# Minibinder designs against a His/Gly/Thr/Pro-type tRNA ligase C-terminal domain-containing protein from Cocleimonas

Target sequence: MYLSQSNIDELREKVEHGGGFQIALVPMQSETFLNVKLATDQLYQDLINEGLTVLVDDRKQKPQNKFEVIAFLKIHHRVVISSRSISAKVYEYKDLKTDEFEKIPQTSVVEFLKKRVFDAHNN

Starting binder sequence: NIVEEKYDEIVELIEELFGGIDVRDYSDFELDYILLNYLADNGIEIDFEYMDELVDIKDDVLEEYLKENQ

The two are predicted to dock like this:
């Protein structure tokens, strides 16, 4: 699901009733950089094809405002996509339960996220 | 270029930004985009071709900031 300002309160209510999101994707300047937009859209499609529940916040907003909404929606796995990260061939992952960061190779990010979601669910 | 022309102003704004957030909450690339947005709010638009120069300044200020503020 791609976030809009008009659906944030509806999404919070969905979270309170057990229908939340496993992963948040946060592109940086996707309105300006086509490579960021395309990489984000591709990662989104790959993750939902694996059966994961994904929120994309591609609004033209300050990074901290996007991070605030992700915390408000109680999402535990955050991935930041930027021109700098694409040039380095990584995506930036944060485990919002542990506050740990990790740069994940683009080629393994889908399997990495599947494992993290599986491990959190089944312990 | 604008990074050289406004160097002192940029350093001051980086110091303001770091004083107003917890820098430990963000990765290095995340801080880069937070800074870029903060500069734009203060009337300083940095073209992407100067991003590496901006990052070098940010890293120098961050290193000094962490020595002084933990």
């Amino acid at each position: 699901m791609y976030l809009s300002q008009s659906n944030i309160d509806e999404l919070r209510e969905k979270v309170e009733h057990g229908g939340g999101f496993q992963i948040a994707l946060v592109p940086m300047q996707s309105e300006t950089f086509l490579n960021v937009k395309l990489a984000t859209d591709q990662l989104y499609q790959d993750l939902i094809n694996e059966g994961l529940t994904v929120l994309v916040d591609d609004r033209k907003q300050k990074p901290q405002n996007k991070f605030e909404v992700i915390a408000f929606l109680k999402i535990h796995h955050r991935v930041v996509i930027s021109s700098r990260s694409i040039s380095a061939k990584v995506y930036e992952y944060k485990d919002l339960k542990t506050d740990e960061f990790e740069k994940i190779p683009q080629t393994s990010v889908v399997e990495f996220l599947k494992k993290r979601v599986f491990d959190a669910h089944n312990n | 270029n604008i990074v050289e022309e406004k160097y002192d102003e940029i350093v001051e704004l980086i110091e303001e930004l770091f004083g107003g957030i917890d820098v430990r909450d963000y990765s290095d690339f995340e801080l880069d985009y937070i800074l870029l947005n903060y500069l734009a709010d203060n009337g300083i638009e940095i073209d992407f071709e100067y991003m590496d120069e901006l990052v070098d300044i940010k890293d120098d200020v961050l290193e000094e900031y962490l020595k002084e503020n933990q």

All structures and effects on binding described here come from computational prediction, not from laboratory measurement.

## Tyrosine in place of Ser27

Benchmarked against the starting binder, which serves as the reference, the design with tyrosine in place of Ser27 ranks far lower for predicted binding. This loop serine hydrogen-bonds to the target's Glu92 and rests against its Phe101. The mutant cannot be placed reliably, perhaps because the ring is too bulky for that space.

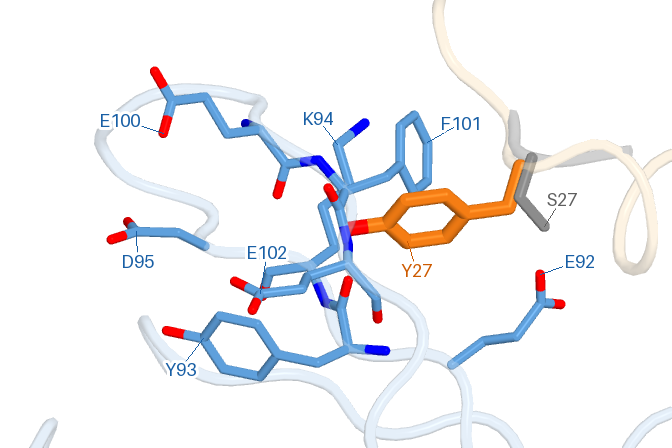
Tyrosine in place of Ser27, overlaid on the earlier pose near target Glu92, Lys94 and Phe101, with the old side chain gray, the new one orange and target residues blue. These views use one predicted model apiece and draw its polar contacts as dashes; the discussion ignores those that don't recur across predictions.

## Phenylalanine in place of Glu30, tyrosine in place of Ile34

With phenylalanine in place of Glu30 and tyrosine in place of Ile34, predicted binding is severely impaired. In the binder's second helix, Glu30 forms a salt bridge with target Arg78 and touches Phe67 and Val80, while Ile34 lies against target Pro63 and Gln64. No dependable complex emerges, and either lost charge or added bulk could be responsible.

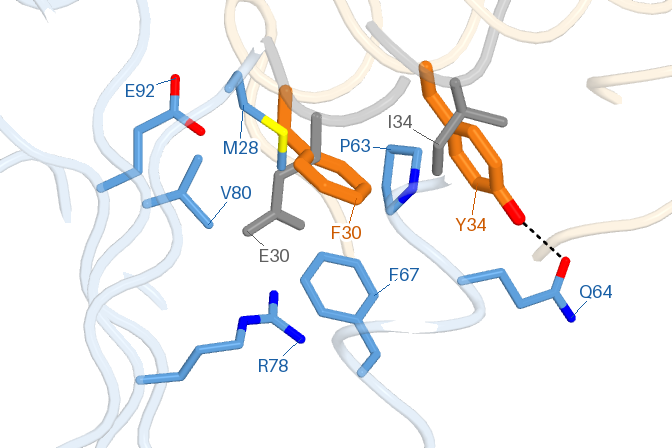
Phenylalanine at 30 and tyrosine at 34, with target Pro63, Gln64, Phe67 and Arg78.

## Isoleucine in place of Asn37

Isoleucine in place of Asn37 renders the binder much less potent in the prediction. Asn37, also in the second helix, meets the target's Lys62 and Pro63. The mutant's placement is uncertain, and a branched hydrophobic side chain may fit poorly there.

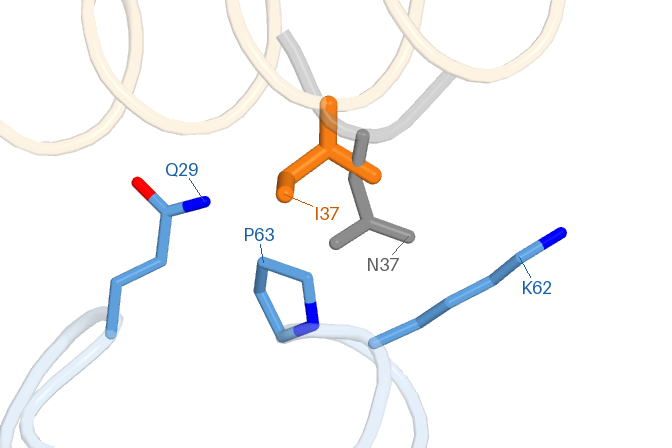
Isoleucine in place of Asn37, with target Gln29, Lys62 and Pro63.

## Glutamate in place of Asp32

Against the reference, the design with glutamate in place of Asp32 ranks lower for predicted binding. The longer acid keeps the salt bridge to target Arg84 but no longer nestles against that residue, and binder Phe48 loses touch with target Phe33. The extra methylene may disturb the local fit.

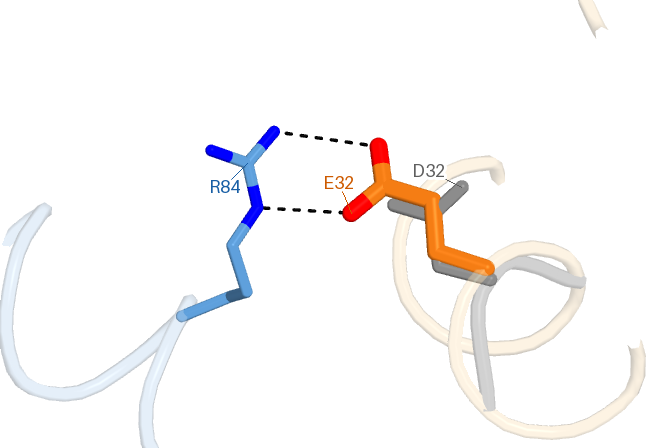
Glutamate in place of Asp32, with target Arg84.

## Serine in place of Asp25, tryptophan in place of Phe29

Modelled binding is impaired with serine in place of Asp25 and tryptophan in place of Phe29. Ser25 retains the loop's backbone hydrogen bond to target Lys94. Trp29 keeps the phenylalanine's contacts with target Arg84, Ser85, Glu92 and Lys103, but trades Ala88 for Val90.

Nearby, binder Asp28 loses its salt bridge to target Lys103, and binder Tyr33 stops leaning on Arg84. The larger ring may displace its neighbors, though the two mutations are not separated.

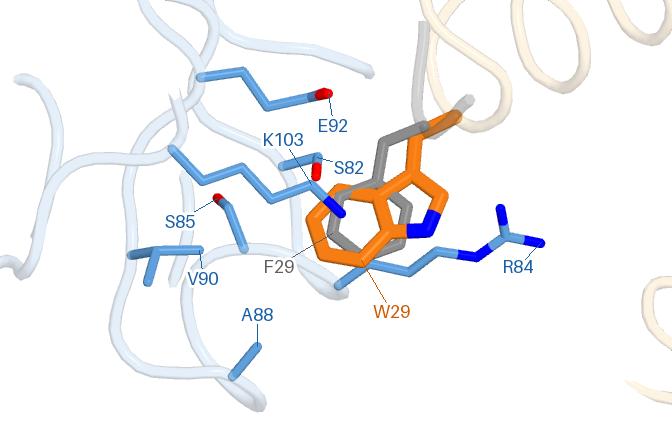
Tryptophan in place of Phe29, with target Arg84, Ala88, Val90 and Lys103.

## Asparagine in place of Phe48

Asparagine in place of Phe48 is predicted to render the binder more potent, and this design becomes the reference. From the third helix, Phe48 touches the target's Phe33 and Ser83, whereas Asn48 reaches only Phe33. The contacts do not explain the gain, but a large aromatic group appears unnecessary here.

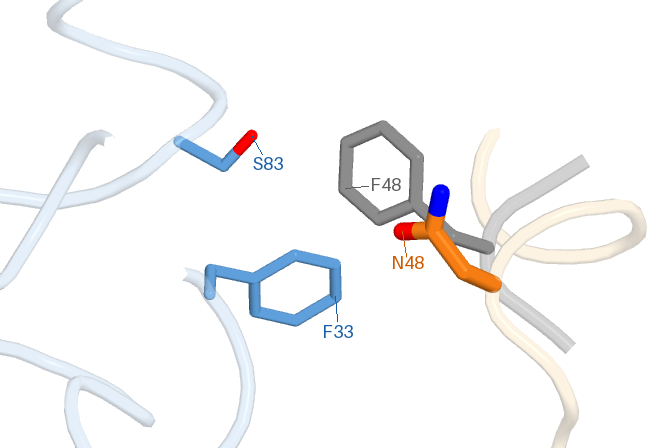
Asparagine in place of Phe48, with target Phe33 and Ser83.

## Arginine in place of Asn37, leucine in place of Val55

Compared with the reference, the design with arginine in place of Asn37 and leucine in place of Val55 ranks far lower for predicted binding. It has no trustworthy binding mode. Arginine would bring bulk and positive charge beside target Lys62, a plausible problem, although leucine also enlarges a third-helix residue that grazes target Arg84.

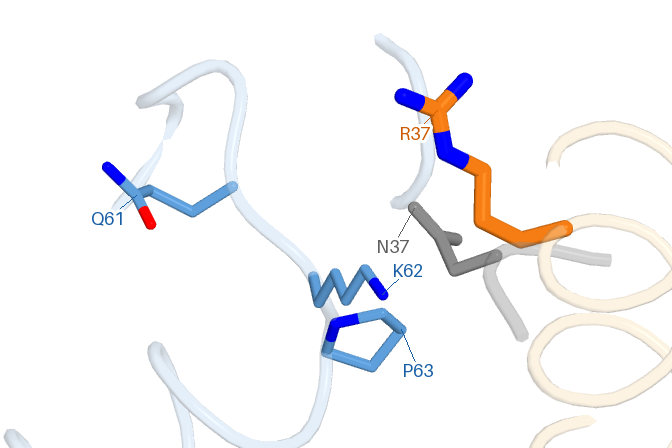
Arginine in place of Asn37, with target Gln61, Lys62 and Pro63.

## Leucine in place of Asp41, serine in place of Asn48

Computed binding is greatly impaired with leucine in place of Asp41 and serine in place of Asn48, and the complex is poorly defined. Leucine cannot form Asp41's salt bridge to target Lys62, and serine may fall short of target Phe33. Either loss could matter.

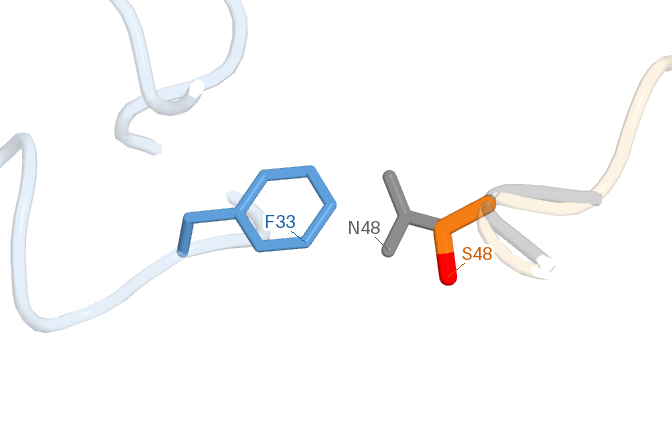
Serine in place of Asn48, overlaid on the earlier pose beside target Phe33.

## Aspartate in place of Glu30

Aspartate in place of Glu30 renders the binder far less potent in the model, with no reliable placement. Since the charge is unchanged, length probably matters: the shorter side chain may be unable to reach target Arg78 while also contacting Phe67 and Val80.

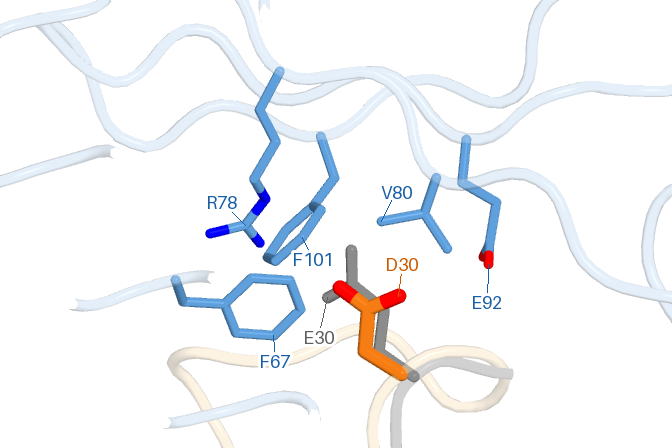
Aspartate in place of Glu30, overlaid on the earlier pose near target Phe67, Arg78 and Val80.

## Aspartate in place of Ser27, asparagine in place of Asp32

The design with aspartate in place of Ser27 and asparagine in place of Asp32 ranks about level with the reference for predicted binding, and is not carried forward. The binder shifts on the target. Asp27 forms a salt bridge with target Lys94, replacing the serine's contacts with Glu92 and Phe101, while Asn32 gives up target Arg84 and finds no lasting partner.

Binder Tyr26 gains contact with target Gln64 and a hydrogen bond to Glu68, and binder Phe29 reaches target Phe101. The links from binder Asp25 to Lys94 and from binder Asp28 to Lys103 disappear. Gains and losses seem to cancel.

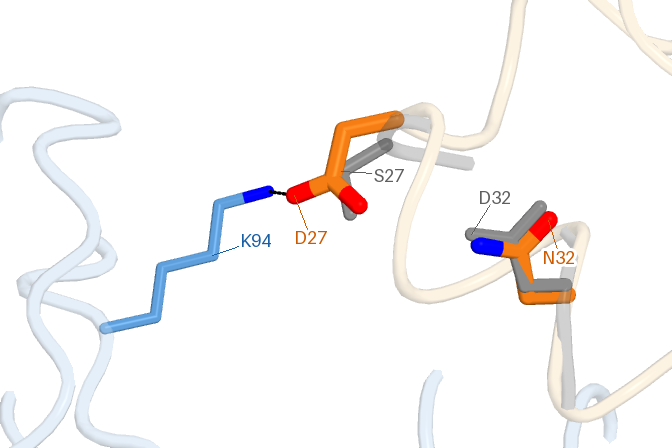
Aspartate at 27 and asparagine at 32, with target Lys94 and the old binder overlaid on the new pose.

## Serine in place of Asn37, proline in place of Gln70

Predicted binding is improved with serine in place of Asn37 and proline in place of Gln70, and both mutations enter the reference. Ser37 only brushes the target's Lys62 and Pro63, which asparagine touches more fully. Residue 70, at the binder's C-terminus, has no persistent target contact in either form. Relief of crowding at 37 would fit the isoleucine and arginine results, but the gain cannot be assigned to serine alone.

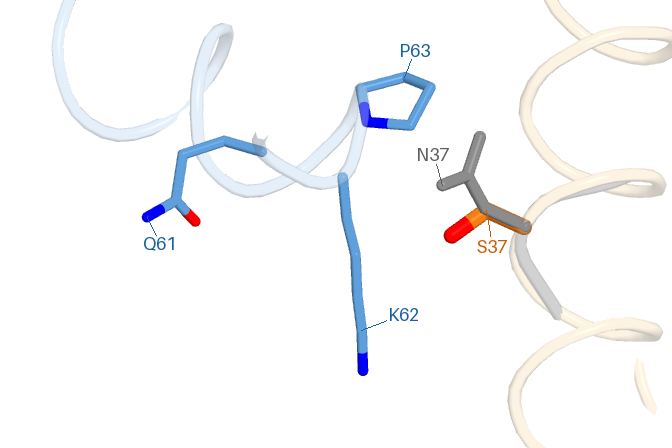
Serine in place of Asn37, with target Gln61, Lys62 and Pro63.

## Valine in place of Ser27, glycine in place of Phe29

Together, valine in place of Ser27 and glycine in place of Phe29 are expected to render the binder much less potent. No convincing complex forms. Glycine removes the ring lying among target Arg84, Ser85, Ala88, Glu92 and Lys103, and may loosen the helix. Valine also removes the hydroxyl that bonds to Glu92, so the cause remains ambiguous.

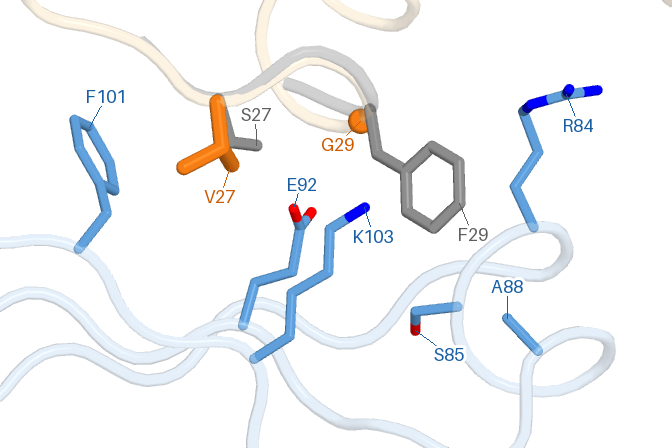
Valine at 27 and glycine at 29, overlaid on the earlier pose near target Arg84, Glu92 and Phe101.

## Lysine in place of Arg24, glycine in place of Asp32

Benchmarked against the reference, the design with lysine in place of Arg24 and glycine in place of Asp32 ranks far lower for predicted binding, and its position is unresolved. Arg24, in the loop, only skims target Phe101. Glycine removes a salt bridge to target Arg84, but the Asn32 design holds level without that bridge, so a destabilized helix or the lysine may contribute.

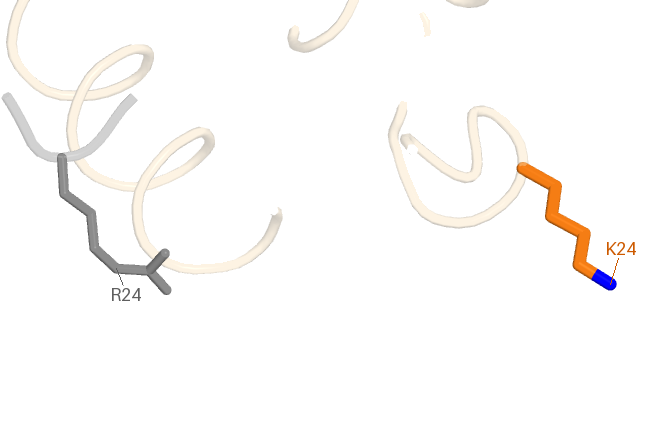
Lysine in place of Arg24, overlaid on the earlier pose, with no target residue close enough to draw.

## Leucine in place of Tyr33, tryptophan in place of Asp41

With leucine in place of Tyr33 and tryptophan in place of Asp41, modelled binding is heavily impaired and no pose is credible. Tyr33 fits against target Met28, Gln29, Ser82 and Arg84 and hydrogen-bonds to the Arg84 backbone. Leucine lacks both its reach and its hydroxyl, while tryptophan forfeits the salt bridge to target Lys62. Their separate costs are unknown.

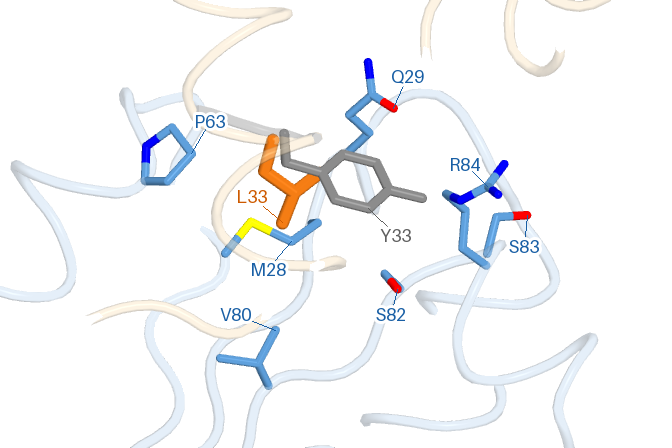
Leucine in place of Tyr33, overlaid on the earlier pose near target Met28, Gln29, Ser82 and Arg84.

## Proline in place of Asp28

Proline in place of Asp28 renders the binder far less potent in the prediction. At the start of the second helix, the salt bridge to target Lys103 gives way to contact with Phe101. Binder Phe29 leaves target Ser85 and Ala88, and binder Glu30 leaves target Val80.

Glu30 gains a salt bridge to target Lys94, and binder Tyr33 reaches target Pro63 and Val80, but these apparently fail to compensate. Proline's lack of charge and its rigid backbone may both unseat the helix.

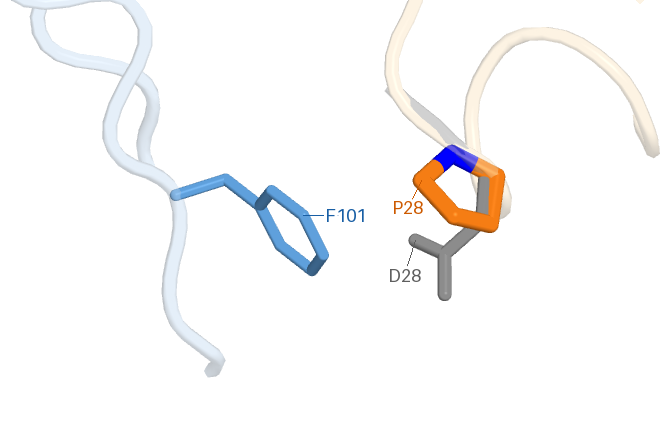
Proline in place of Asp28, with target Phe101 and the old binder overlaid on the new pose.

## Arginine in place of Glu30

Relative to the reference, the design with arginine in place of Glu30 ranks far lower for predicted binding and cannot be placed with certainty. Glu30 sits near the target's like-charged Glu92, so reversing its charge might seem helpful. However, arginine would face target Arg78, probably turning a salt bridge into repulsion.

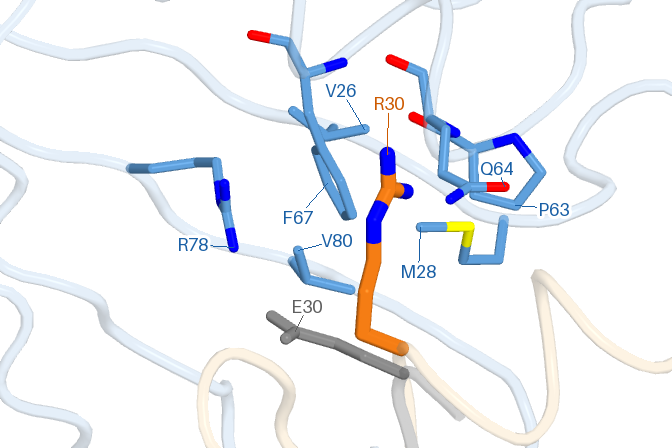
Arginine in place of Glu30, overlaid on the earlier pose near target Phe67, Arg78 and Val80.

## Phenylalanine in place of Tyr26, leucine in place of Glu30

Expected binding is sharply impaired with phenylalanine in place of Tyr26 and leucine in place of Glu30, leaving no well-defined complex. Phenylalanine retains the ring that rests on target Phe67, but leucine cannot pair with target Arg78. The other results at 30 make leucine the likelier cause, without isolating it.

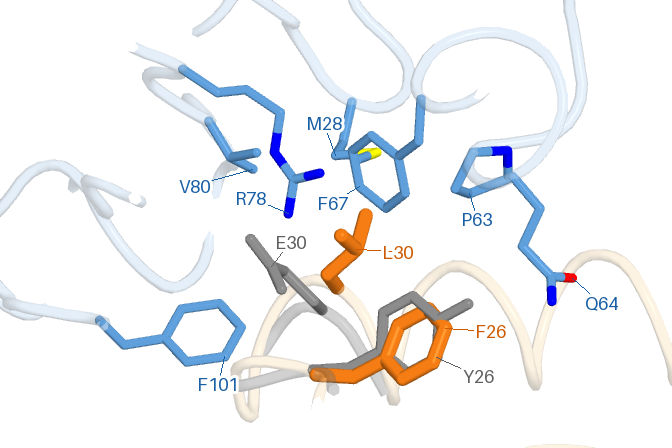
Phenylalanine at 26 and leucine at 30, overlaid on the earlier pose near target Phe67 and Arg78.

## Tyrosine in place of Ile34

On its own, tyrosine in place of Ile34 is predicted to render the binder much less potent, again without a dependable pose. Isoleucine sits against the target helix at Pro63 and Gln64, where a long aromatic side chain probably lacks room. This mutation may therefore have been sufficient to spoil the earlier design that paired it with Phe30.

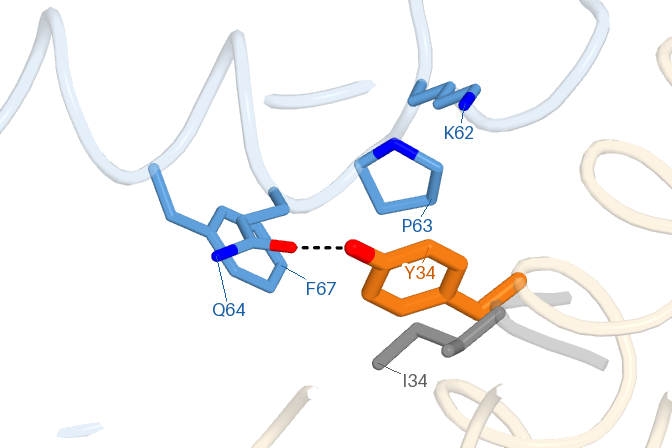
Tyrosine in place of Ile34, with target Lys62, Pro63, Gln64 and Phe67.

## Glycine in place of Ser27

Set against the reference, the design with glycine in place of Ser27 ranks higher for predicted binding and replaces it. Glycine gives up the serine's hydrogen bond and only grazes target Glu92 and Phe101. In exchange, the backbones of binder Asp28 and Phe29 hydrogen-bond to Glu92, and Asp28 settles against target Lys103 and loses its like-charge encounter with Glu92.

Removing the side chain seems to let Glu92 engage the start of the helix, where free backbone NH groups suit a carboxylate. Tight space would also fit the tyrosine and valine results, and the shifted pose of the aspartate design.

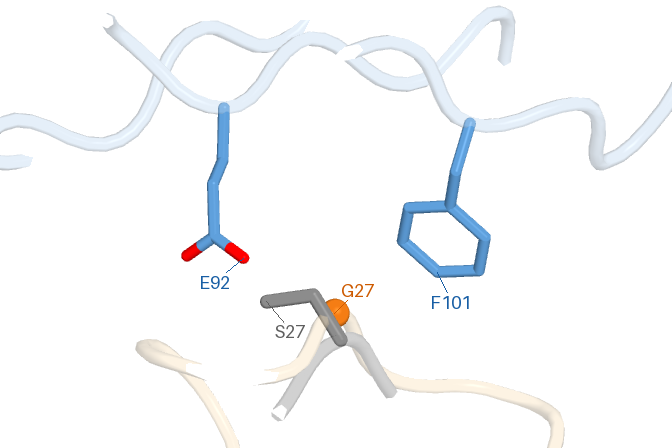
Glycine in place of Ser27, with target Glu92 and Phe101.

## The resulting binder

The best design carries glycine in place of Ser27, serine in place of Asn37, asparagine in place of Phe48 and proline in place of Gln70. Its predicted binding is far better than that of the starting binder, and its interface is modelled with confidence.

Final binder sequence: NIVEEKYDEIVELIEELFGGIDVRDYGDFELDYILLSYLADNGIEIDNEYMDELVDIKDDVLEEYLKENP

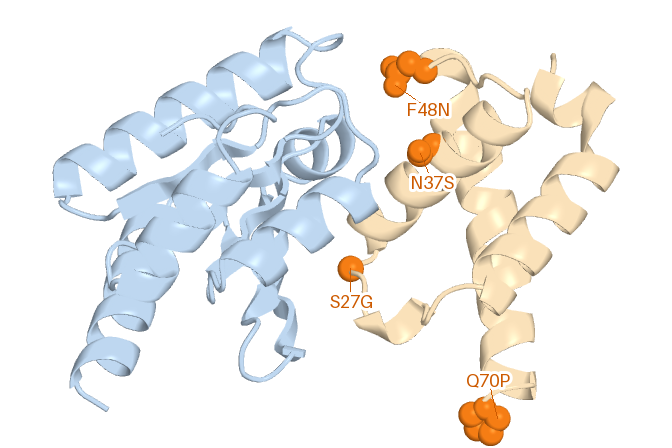
The whole final complex, with the target pale blue, the binder pale orange and side chains that differ from the start as orange spheres.

## What the target wants from a binder

The predictions favor an interface carried by the binder's second helix, with acids facing the target's basic residues. The clearest preference is glutamate at 30, paired with target Arg78, where neither a shorter acid nor a positive charge substitutes. Aspartates at binder positions 28 and 41 meet target Lys103 and Lys62, and those at 32 and 52 meet target Arg84. The bridge from 32 can be traded away in a shifted pose, and the one from 52 is untested.

Among the binder's nonpolar contacts, the modelled fit favors keeping Phe29 near target Ser85 and Ala88, Tyr33 between target Met28 and Arg84, and Ile34 against target Pro63 and Gln64. Binder Tyr26 adds a ring against target Phe67. Only Ile34 among these is tested by a single mutation.

Around this core, the predictions favor smaller residues: glycine at 27, which lets the helix backbone bond to target Glu92, asparagine at 48, and probably serine at 37. They argue against large rings at 27 and 34, isoleucine at 37, proline at 28, a longer acid at 32 and any of the tested replacements for Glu30.